# Stepwise Mutation of a Nanobody Against a DUF2200 Domain-Containing Protein

The target was a DUF2200 domain-containing protein from Lactobacillaceae; the sequence used may be one domain of it. DUF marks a domain of unknown function.

Target sequence: MPKKDITQMYFNDIYPLYVKKVERKGHTQAEVDQIITWLTGYNQDSLRAILQNEITFEDFFNQAPKFNDQAKLITGTICGVKVENITDPLVQKIRYLDKLIDELAHNKQMAKILRH

The binder was a nanobody (VHH), numbered sequentially along the chain shown.

Starting binder sequence: QVQLVESGGGLVQAGGSLRLSCAASGFTSPVWRMEWYRQAPGKEREGVASILVDGHGTRYADSVKGRFTISRDNAKNTVYLQMNSLKPEDTAVYYCNVVAPPDPLDLDDYWGQGTQVTVSA

In silico complex, binder last:
Amino acid sequence: MPKKDITQMYFNDIYPLYVKKVERKGHTQAEVDQIITWLTGYNQDSLRAILQNEITFEDFFNQAPKFNDQAKLITGTICGVKVENITDPLVQKIRYLDKLIDELAHNKQMAKILRH
Amino acid sequence: QVQLVESGGGLVQAGGSLRLSCAASGFTSPVWRMEWYRQAPGKEREGVASILVDGHGTRYADSVKGRFTISRDNAKNTVYLQMNSLKPEDTAVYYCNVVAPPDPLDLDDYWGQGTQVTVSA
Repeated sequence: MPKKDITQMYFNDIYPLYVKKVERKGHTQAEVDQIITWLTGYNQDSLRAILQNEITFEDFFNQAPKFNDQAKLITGTICGVKVENITDPLVQKIRYLDKLIDELAHNKQMAKILRH
Repeated sequence: QVQLVESGGGLVQAGGSLRLSCAASGFTSPVWRMEWYRQAPGKEREGVASILVDGHGTRYADSVKGRFTISRDNAKNTVYLQMNSLKPEDTAVYYCNVVAPPDPLDLDDYWGQGTQVTVSA
């Protein structure tokens, strides 16, 4: 099977799928944005601008204004891997986002999702 | 149980057209992403086109841009590939691929058995 490289997938394609995933569980786009802005340092205006363009996950995270140092407290499994065990820093950042969105979809409280 | 059924392959002359279909059944909701891949003899399988659940976010390999069009019918969980201006180098087995809930970035996905497309000179 061909290997898929998530770093080269487009953030602007996946973002609306994150929103649909949490909305099916009674959560909101605003909560998705809260997670993203906490994790990356983008604000609402810069996130909106990013979403009007094609941008890979690699570029999205490399251009993040201030990636949150508390992300190192994120642990657990997503897509069959423990995020704390991921050695590629870019792949780890992508899976951090995946994990936090999945926690929201499983009704974890925002105060616990946003690590401190 | 999950099933992916591809159809629409065949033999066609260069410059001709074919339309491939892949019906995905056994899923409880529309799948996140549906894709077409192809594998020519002696070559690695390569991505051809993809489409997201909302019908936006279409992507194409450079070699097929302007000639192929991907579309989907969410009510039938079916993806289509309209292939126009076919060339002999498009000859391959075409595979349907589906990424289903829960995670949009899941790399553990579903594959069809493939349908042969042969383009004669």

The target's site combined a helical surface (I6, D13, I14, L17, Y18, K20, K21, R24, F57, D98) with loop residues such as P2, M9, E54 and C79. It was therefore a greasy patch ringed by charge. In the starting model, binder L105 sat in that patch, D103 paired with target K21, and R59 formed salt bridges with target D13 and E54.

Every structure and every effect described here was computed by a structure prediction model; none was measured. Each step was compared with the reference, meaning the best design up to that point.

## 1. D54->W, P101->Y, L107->W

Two of these positions lay at the margin: D54 in CDR2 came only slightly near target K20, and P101 in CDR3 only slightly near R24. L107, also in CDR3, packed against target K4 and I6. Together the mutations were expected to hurt, and the reference was kept. The model did not place the new side chains reliably. Three large aromatics arriving at once may have been too bulky, but no single one can be blamed.

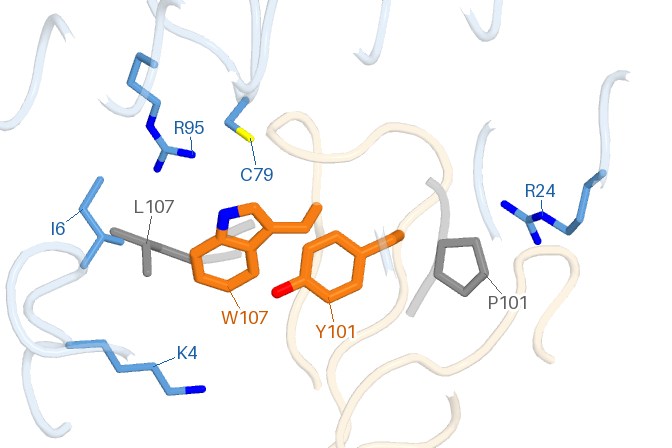
Binder mutations L107->W and P101->Y, with the variant laid onto the earlier design's pose (old side chains gray, new ones orange, target residues blue), near target K4, I6 and R24. Throughout, dashed lines are the polar contacts of just the one model drawn; a bond that most other predictions lack is treated as absent in the text.

## 2. S29->T, L52->D, V53->L, D103->L

S29 in CDR1 made marginal contact with target R24. In CDR2, L52 packed on target D13 and V53 on K20. D103 in CDR3 formed a salt bridge with target K21 and packed on I78 and C79, although the like charge of D98 was close. The set ranked lower than the reference, which stayed unchanged. The new contacts could not be read with confidence. One plausible factor is that leucine at 103 cannot pair with K21's positive charge.

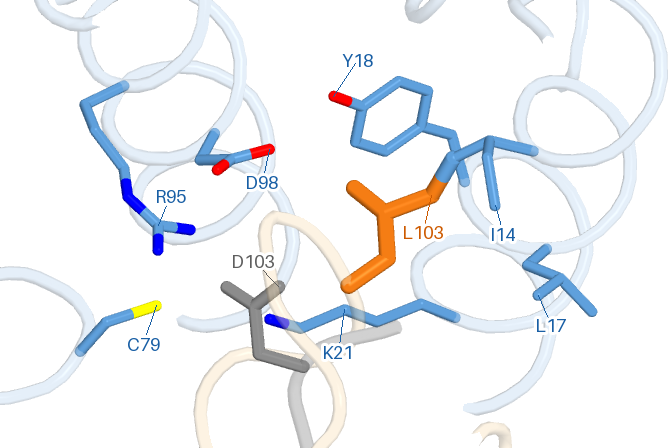
Binder mutation D103->L, with target K21, C79 and D98 among the residues drawn.

## 3. L52->E, V53->I, P102->F, D103->H

Three of these positions had the contacts just described: L52 with target D13, V53 with K20, and D103 with K21, I78 and C79. The fourth, P102 in CDR3, only grazed K21. Predicted affinity was lower, and no mutation was carried forward. The variant's contacts were again unresolved. Glutamate at 52 would have brought a negative charge towards D13, which may have contributed.

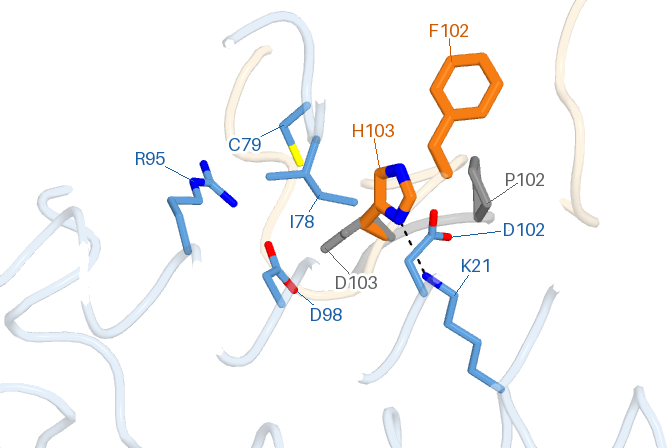
Binder mutations D103->H and P102->F, with target K21, I78, C79 and D98 among the residues drawn.

## 4. D103->R, L105->D, D109->Y

This step altered the D103 pairing with target K21 and the central contact of L105, which packed on M9, I14, F57 and D98 while its backbone hydrogen-bonded to R95. It also replaced D109, which formed a salt bridge with target K4. The combination ranked far lower, so the reference stood. With no dependable placement of the new residues, the cause is uncertain, but a charged aspartate is a poor match for a greasy patch.

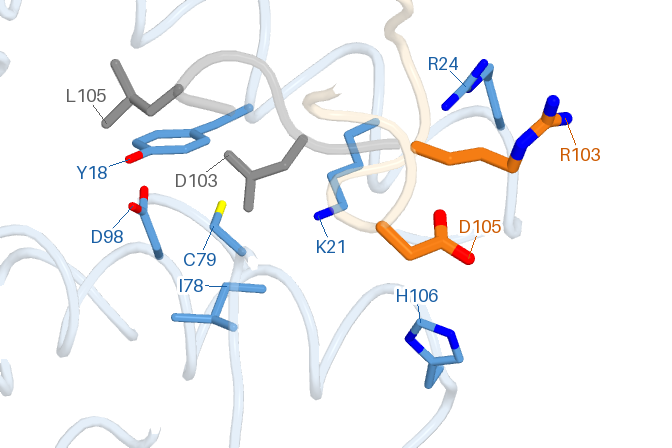
Binder mutations L105->D and D103->R, with the variant laid onto the earlier design's pose, near target K21, C79 and D98.

## 5. S29->F, P101->A, L107->F

S29 and P101 each made only slight contact with target R24, while L107 packed on K4 and I6. Here predicted affinity was higher, and all three mutations entered the reference. F107 kept the contacts with K4 and I6, while F29 and A101 had no lasting contact with the target. Nearby, P30 now packed on R24, W32 lost K20, and D103 lost I78. Phenylalanine's larger greasy surface may have helped at 107, though the three effects were not separated.

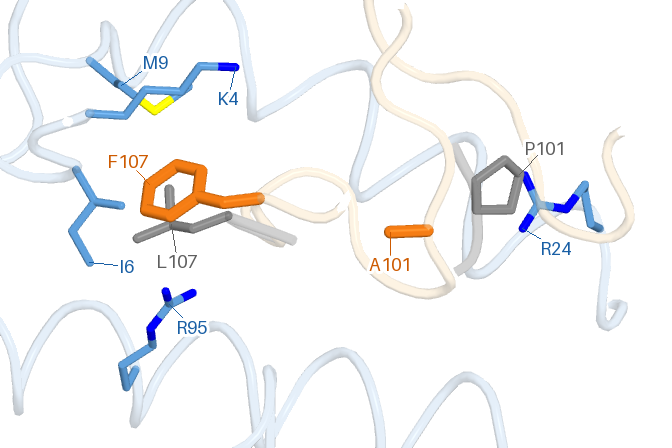
Binder mutations L107->F and P101->A, with target K4, I6, M9 and R24 among the residues drawn.

## 6. D109->Y

Tested alone, this mutation removed the acid that formed a salt bridge with target K4. The predicted effect was essentially nil, and D109 was retained in the reference. Y109 found no stable partner on the target. The salt bridge therefore seems to have contributed little in this model.

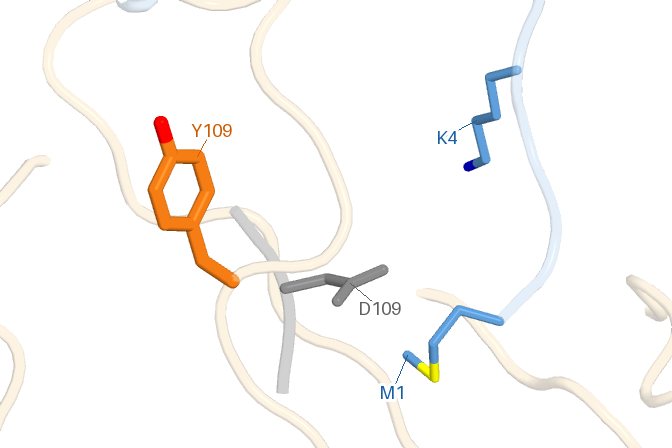
Binder mutation D109->Y, with target M1 and K4.

## 7. D103->R, P104->M

D103 still paired with target K21 and packed on C79, with D98's like charge nearby. Its neighbor P104 packed on L17 and Y18. The pair was expected to hurt badly and was dropped. Neither new side chain was placed convincingly. Arginine would have set a positive charge against K21, a likely problem, although the share due to methionine is unknown.

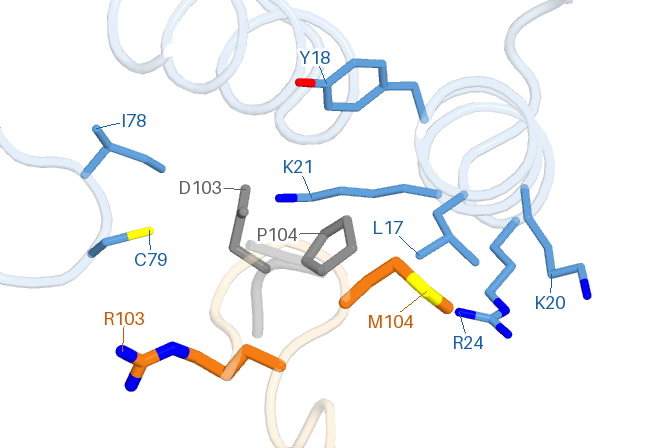
Binder mutations P104->M and D103->R, with target L17, Y18, K21 and C79 among the residues drawn.

## 8. P104->W, L105->W, F107->Y

All three CDR3 positions faced the target's greasy patch or its edge: P104 on L17 and Y18, L105 on M9, I14, F57 and D98, and F107 on K4 and I6. The triple mutant ranked far lower, leaving the reference as it was. Its contacts were not modelled with confidence. Two adjacent tryptophans may have been too much bulk to fit together, but the step does not isolate either.

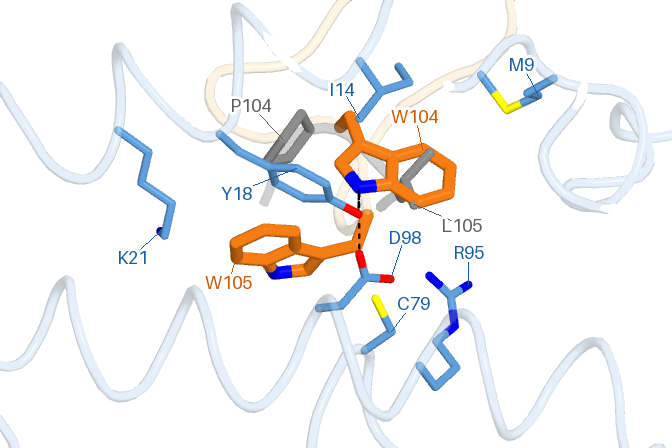
Binder mutations L105->W and P104->W, with target M9, I14, Y18 and D98 among the residues drawn.

## 9. D54->I, P104->V

By this point D54 formed a salt bridge with target K20, and P104 packed on L17 and Y18. Predicted affinity was higher with both mutations, which were carried forward. I54 packed on P16, L17 and K20, and V104 kept P104's contacts. W32 gained M9 and D13, including a side-chain hydrogen bond to D13's backbone, but lost K21; P30 lost R24, and E35 lost its salt bridge with K4. Greasy contact at 54 probably outweighed the lost charge pair.

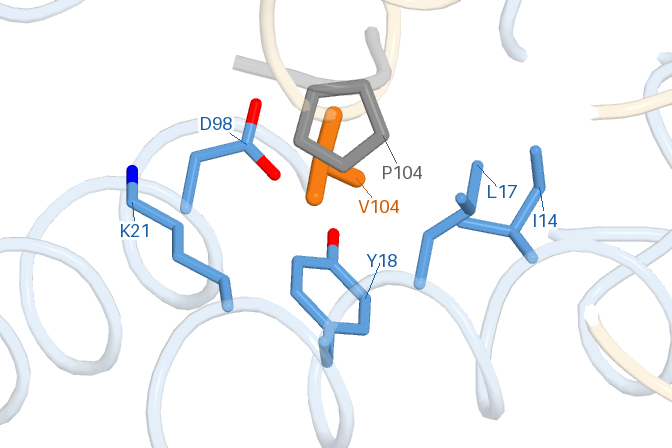
Binder mutation P104->V, with target I14, L17, Y18, K21 and D98.

## 10. P30->I, V104->I, D106->S, F107->H

P30 merely brushed target R24, and D106 had no stable contact. V104 packed on L17 and Y18, while F107 now packed on M9, I14 and L17. As a group the mutations ranked far lower, and none was adopted. The model gave no trustworthy view of the replacements. Histidine is more polar than phenylalanine and may have suited those greasy neighbors poorly, but four changes came together.

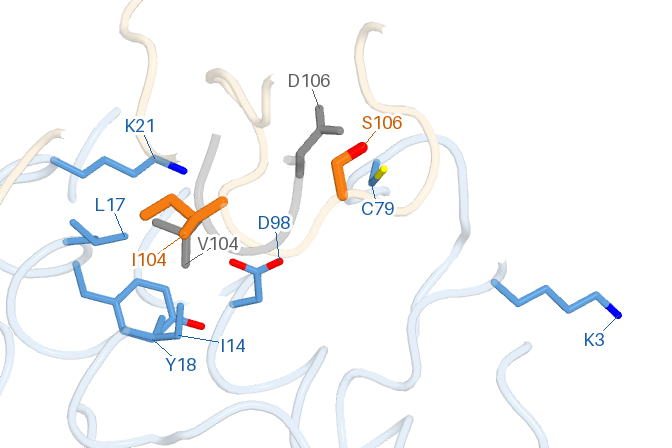
Binder mutations V104->I and D106->S, with target I14, L17, Y18 and K21 among the residues drawn.

## 11. V104->G, F107->L, D109->Y

V104 rested on target L17 and Y18, F107 on M9, I14 and L17, and D109 on nothing stable. The predicted loss was large, and the reference held. The new contacts were too uncertain to interpret. Glycine has no side chain with which to cover L17 and Y18, a reasonable partial explanation; D109->Y had been neutral alone in an earlier reference.

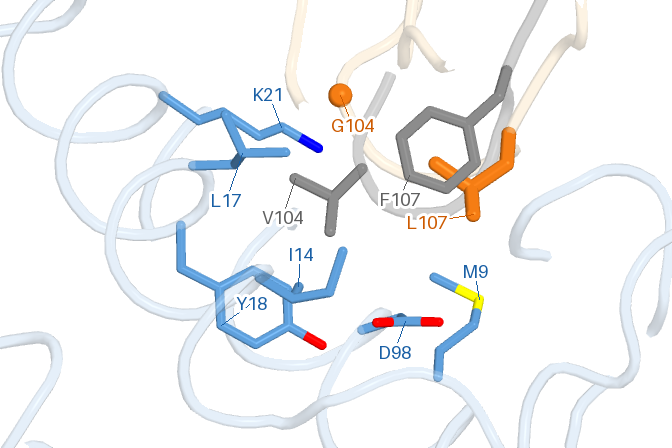
Binder mutations V104->G and F107->L, with target M9, I14, L17 and Y18 among the residues drawn.

## 12. L105->W

L105 now packed on target I14 and F57. This single mutation was expected to help, and it became part of the reference. W105 reached I6, M9, I14, F57, C79, I94 and D98, and hydrogen-bonded to D98. R33 gained a salt bridge with D13, while W32 lost M9. Tryptophan's broad aromatic surface probably covered more of the patch. The large loss in step 8 therefore cannot be assigned to W105 itself.

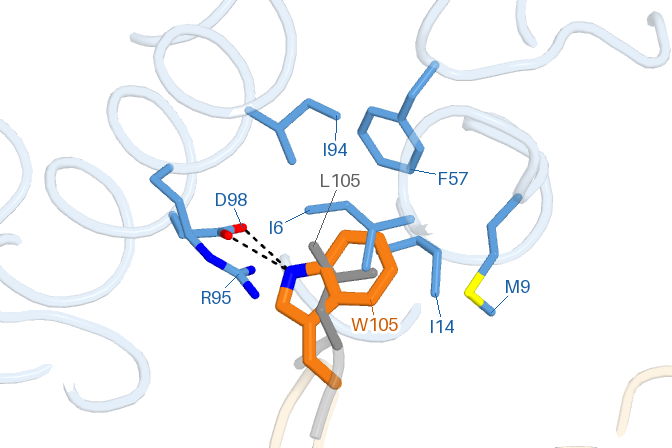
Binder mutation L105->W, with target I6, M9, I14, F57 and D98 among the residues drawn.

## 13. A101->V

A101 packed on target L17. Enlarging it left predicted affinity about level, and alanine was kept. V101 also packed on L17, but F107 lost its own contact there, so the exchange may have brought no net gain.

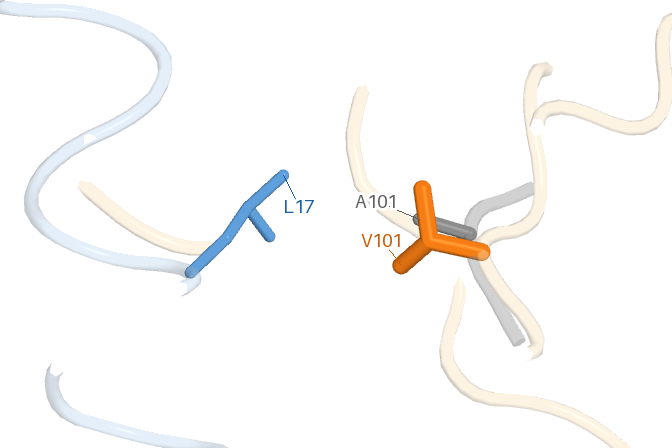
Binder mutation A101->V, with target L17.

## 14. G55->N, F107->Y

G55 in CDR2 only skimmed target P16, whereas F107 packed on M9, I14 and L17. The double mutant ranked far lower and was set aside. Its interface was not resolved reliably. Tyrosine's added hydroxyl may have been unwelcome among greasy residues, though asparagine at 55 could equally be responsible.

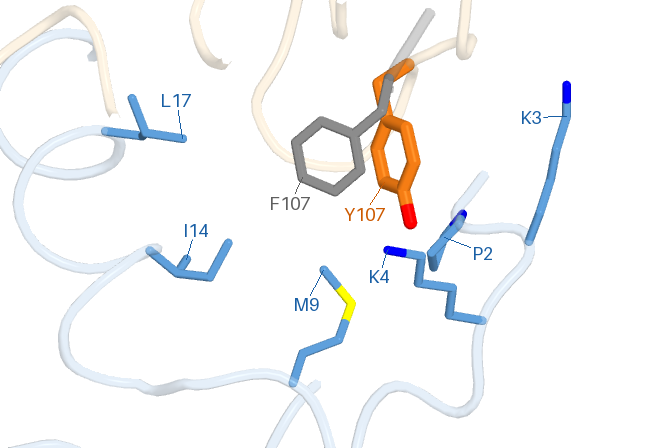
Binder mutation F107->Y, with target M9, I14 and L17 among the residues drawn.

## 15. W105->D

W105 held the broad set of contacts gained in step 12, including the hydrogen bond to target D98. Replacing it alone was expected to hurt severely, and tryptophan stayed. D105 packed only on C79 and lay close to D98, and R33 lost its salt bridge with D13. The small acid gave up most of the greasy contact and faced a like charge.

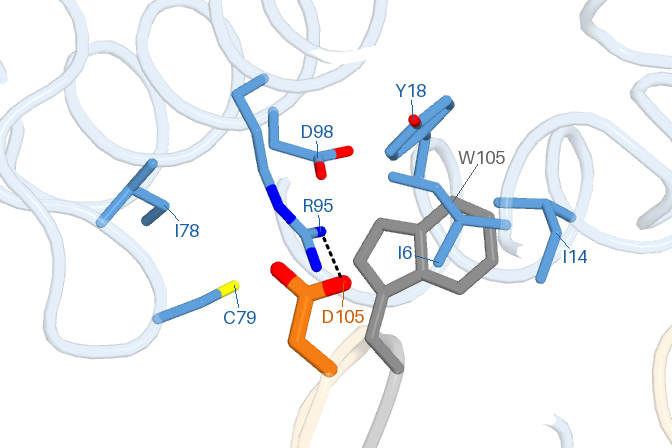
Binder mutation W105->D, with target I6, I14, C79 and D98 among the residues drawn.

## 16. F29->Y, L52->F, D106->T, D109->Y

L52 packed on target D13; F29, D106 and D109 had no stable contacts. The set ranked higher, and all four mutations were carried forward. F52 kept D13, Y109 packed on P2, and V104 gained K21, while R33 again lost D13. Y29 and T106 still lacked steady contacts. Tyrosine's greasy ring may have helped at P2, but the gain cannot be divided among the four.

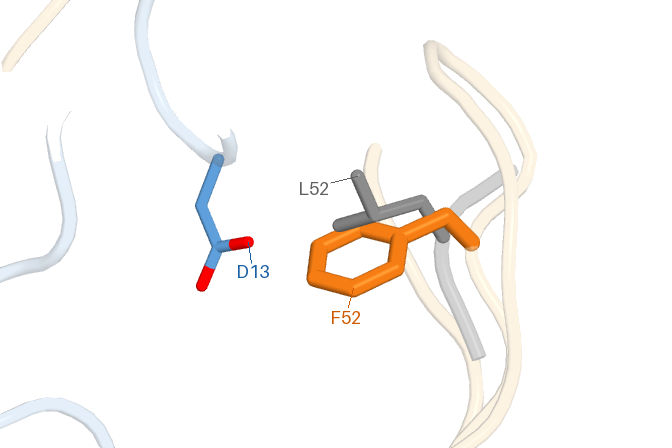
Binder mutation L52->F, with target D13.

## The final design

The design from step 16 was the overall best, ranking far higher than the starting binder, with a confidently predicted interface.

Final binder sequence: QVQLVESGGGLVQAGGSLRLSCAASGFTYPVWRMEWYRQAPGKEREGVASIFVIGHGTRYADSVKGRFTISRDNAKNTVYLQMNSLKPEDTAVYYCNVVAAPDVWTFDYYWGQGTQVTVSA

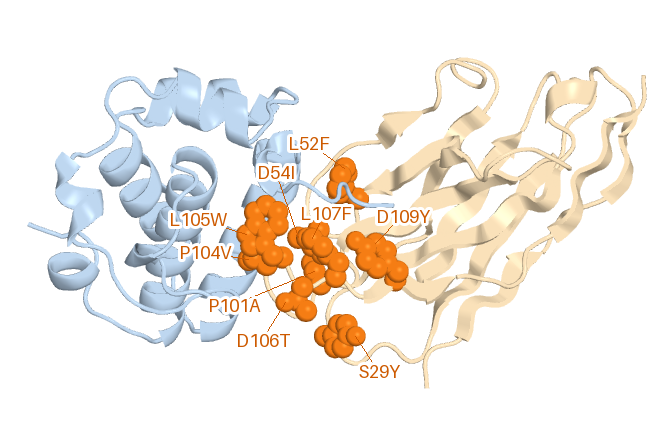
The whole final complex, with the target pale blue, the binder pale orange, and side chains that differ from the start shown as orange spheres.

## What this target wants from a binder

The predictions favored a large aromatic at 105, the clearest lesson because two steps isolated it: tryptophan improved on leucine, and aspartate was far worse. It covered target I14 and F57 and bonded to D98.

Around it, the predictions favored phenylalanine at 107 against M9 and L17, and compact, greasy valine at 104 against L17 and Y18. Alternatives at both positions fared badly, but always in combinations. At 101, alanine and valine were equivalent.

In CDR2, isoleucine at 54 suited P16, L17 and the chain of K20. Leucine or phenylalanine at 52 packed on D13, while acids there appeared only in losing sets. W32 and R59, never mutated, also engaged D13, and R59 paired with E54 as well.

An acid at 103 was favored opposite K21; leucine, histidine and arginine all occurred in lower-ranking sets, so that preference is likely but unproven. Position 109 looked tolerant, with tyrosine neutral alone and present in the final design. Above all, the predictions advise against placing an acid in the greasy center beside D98.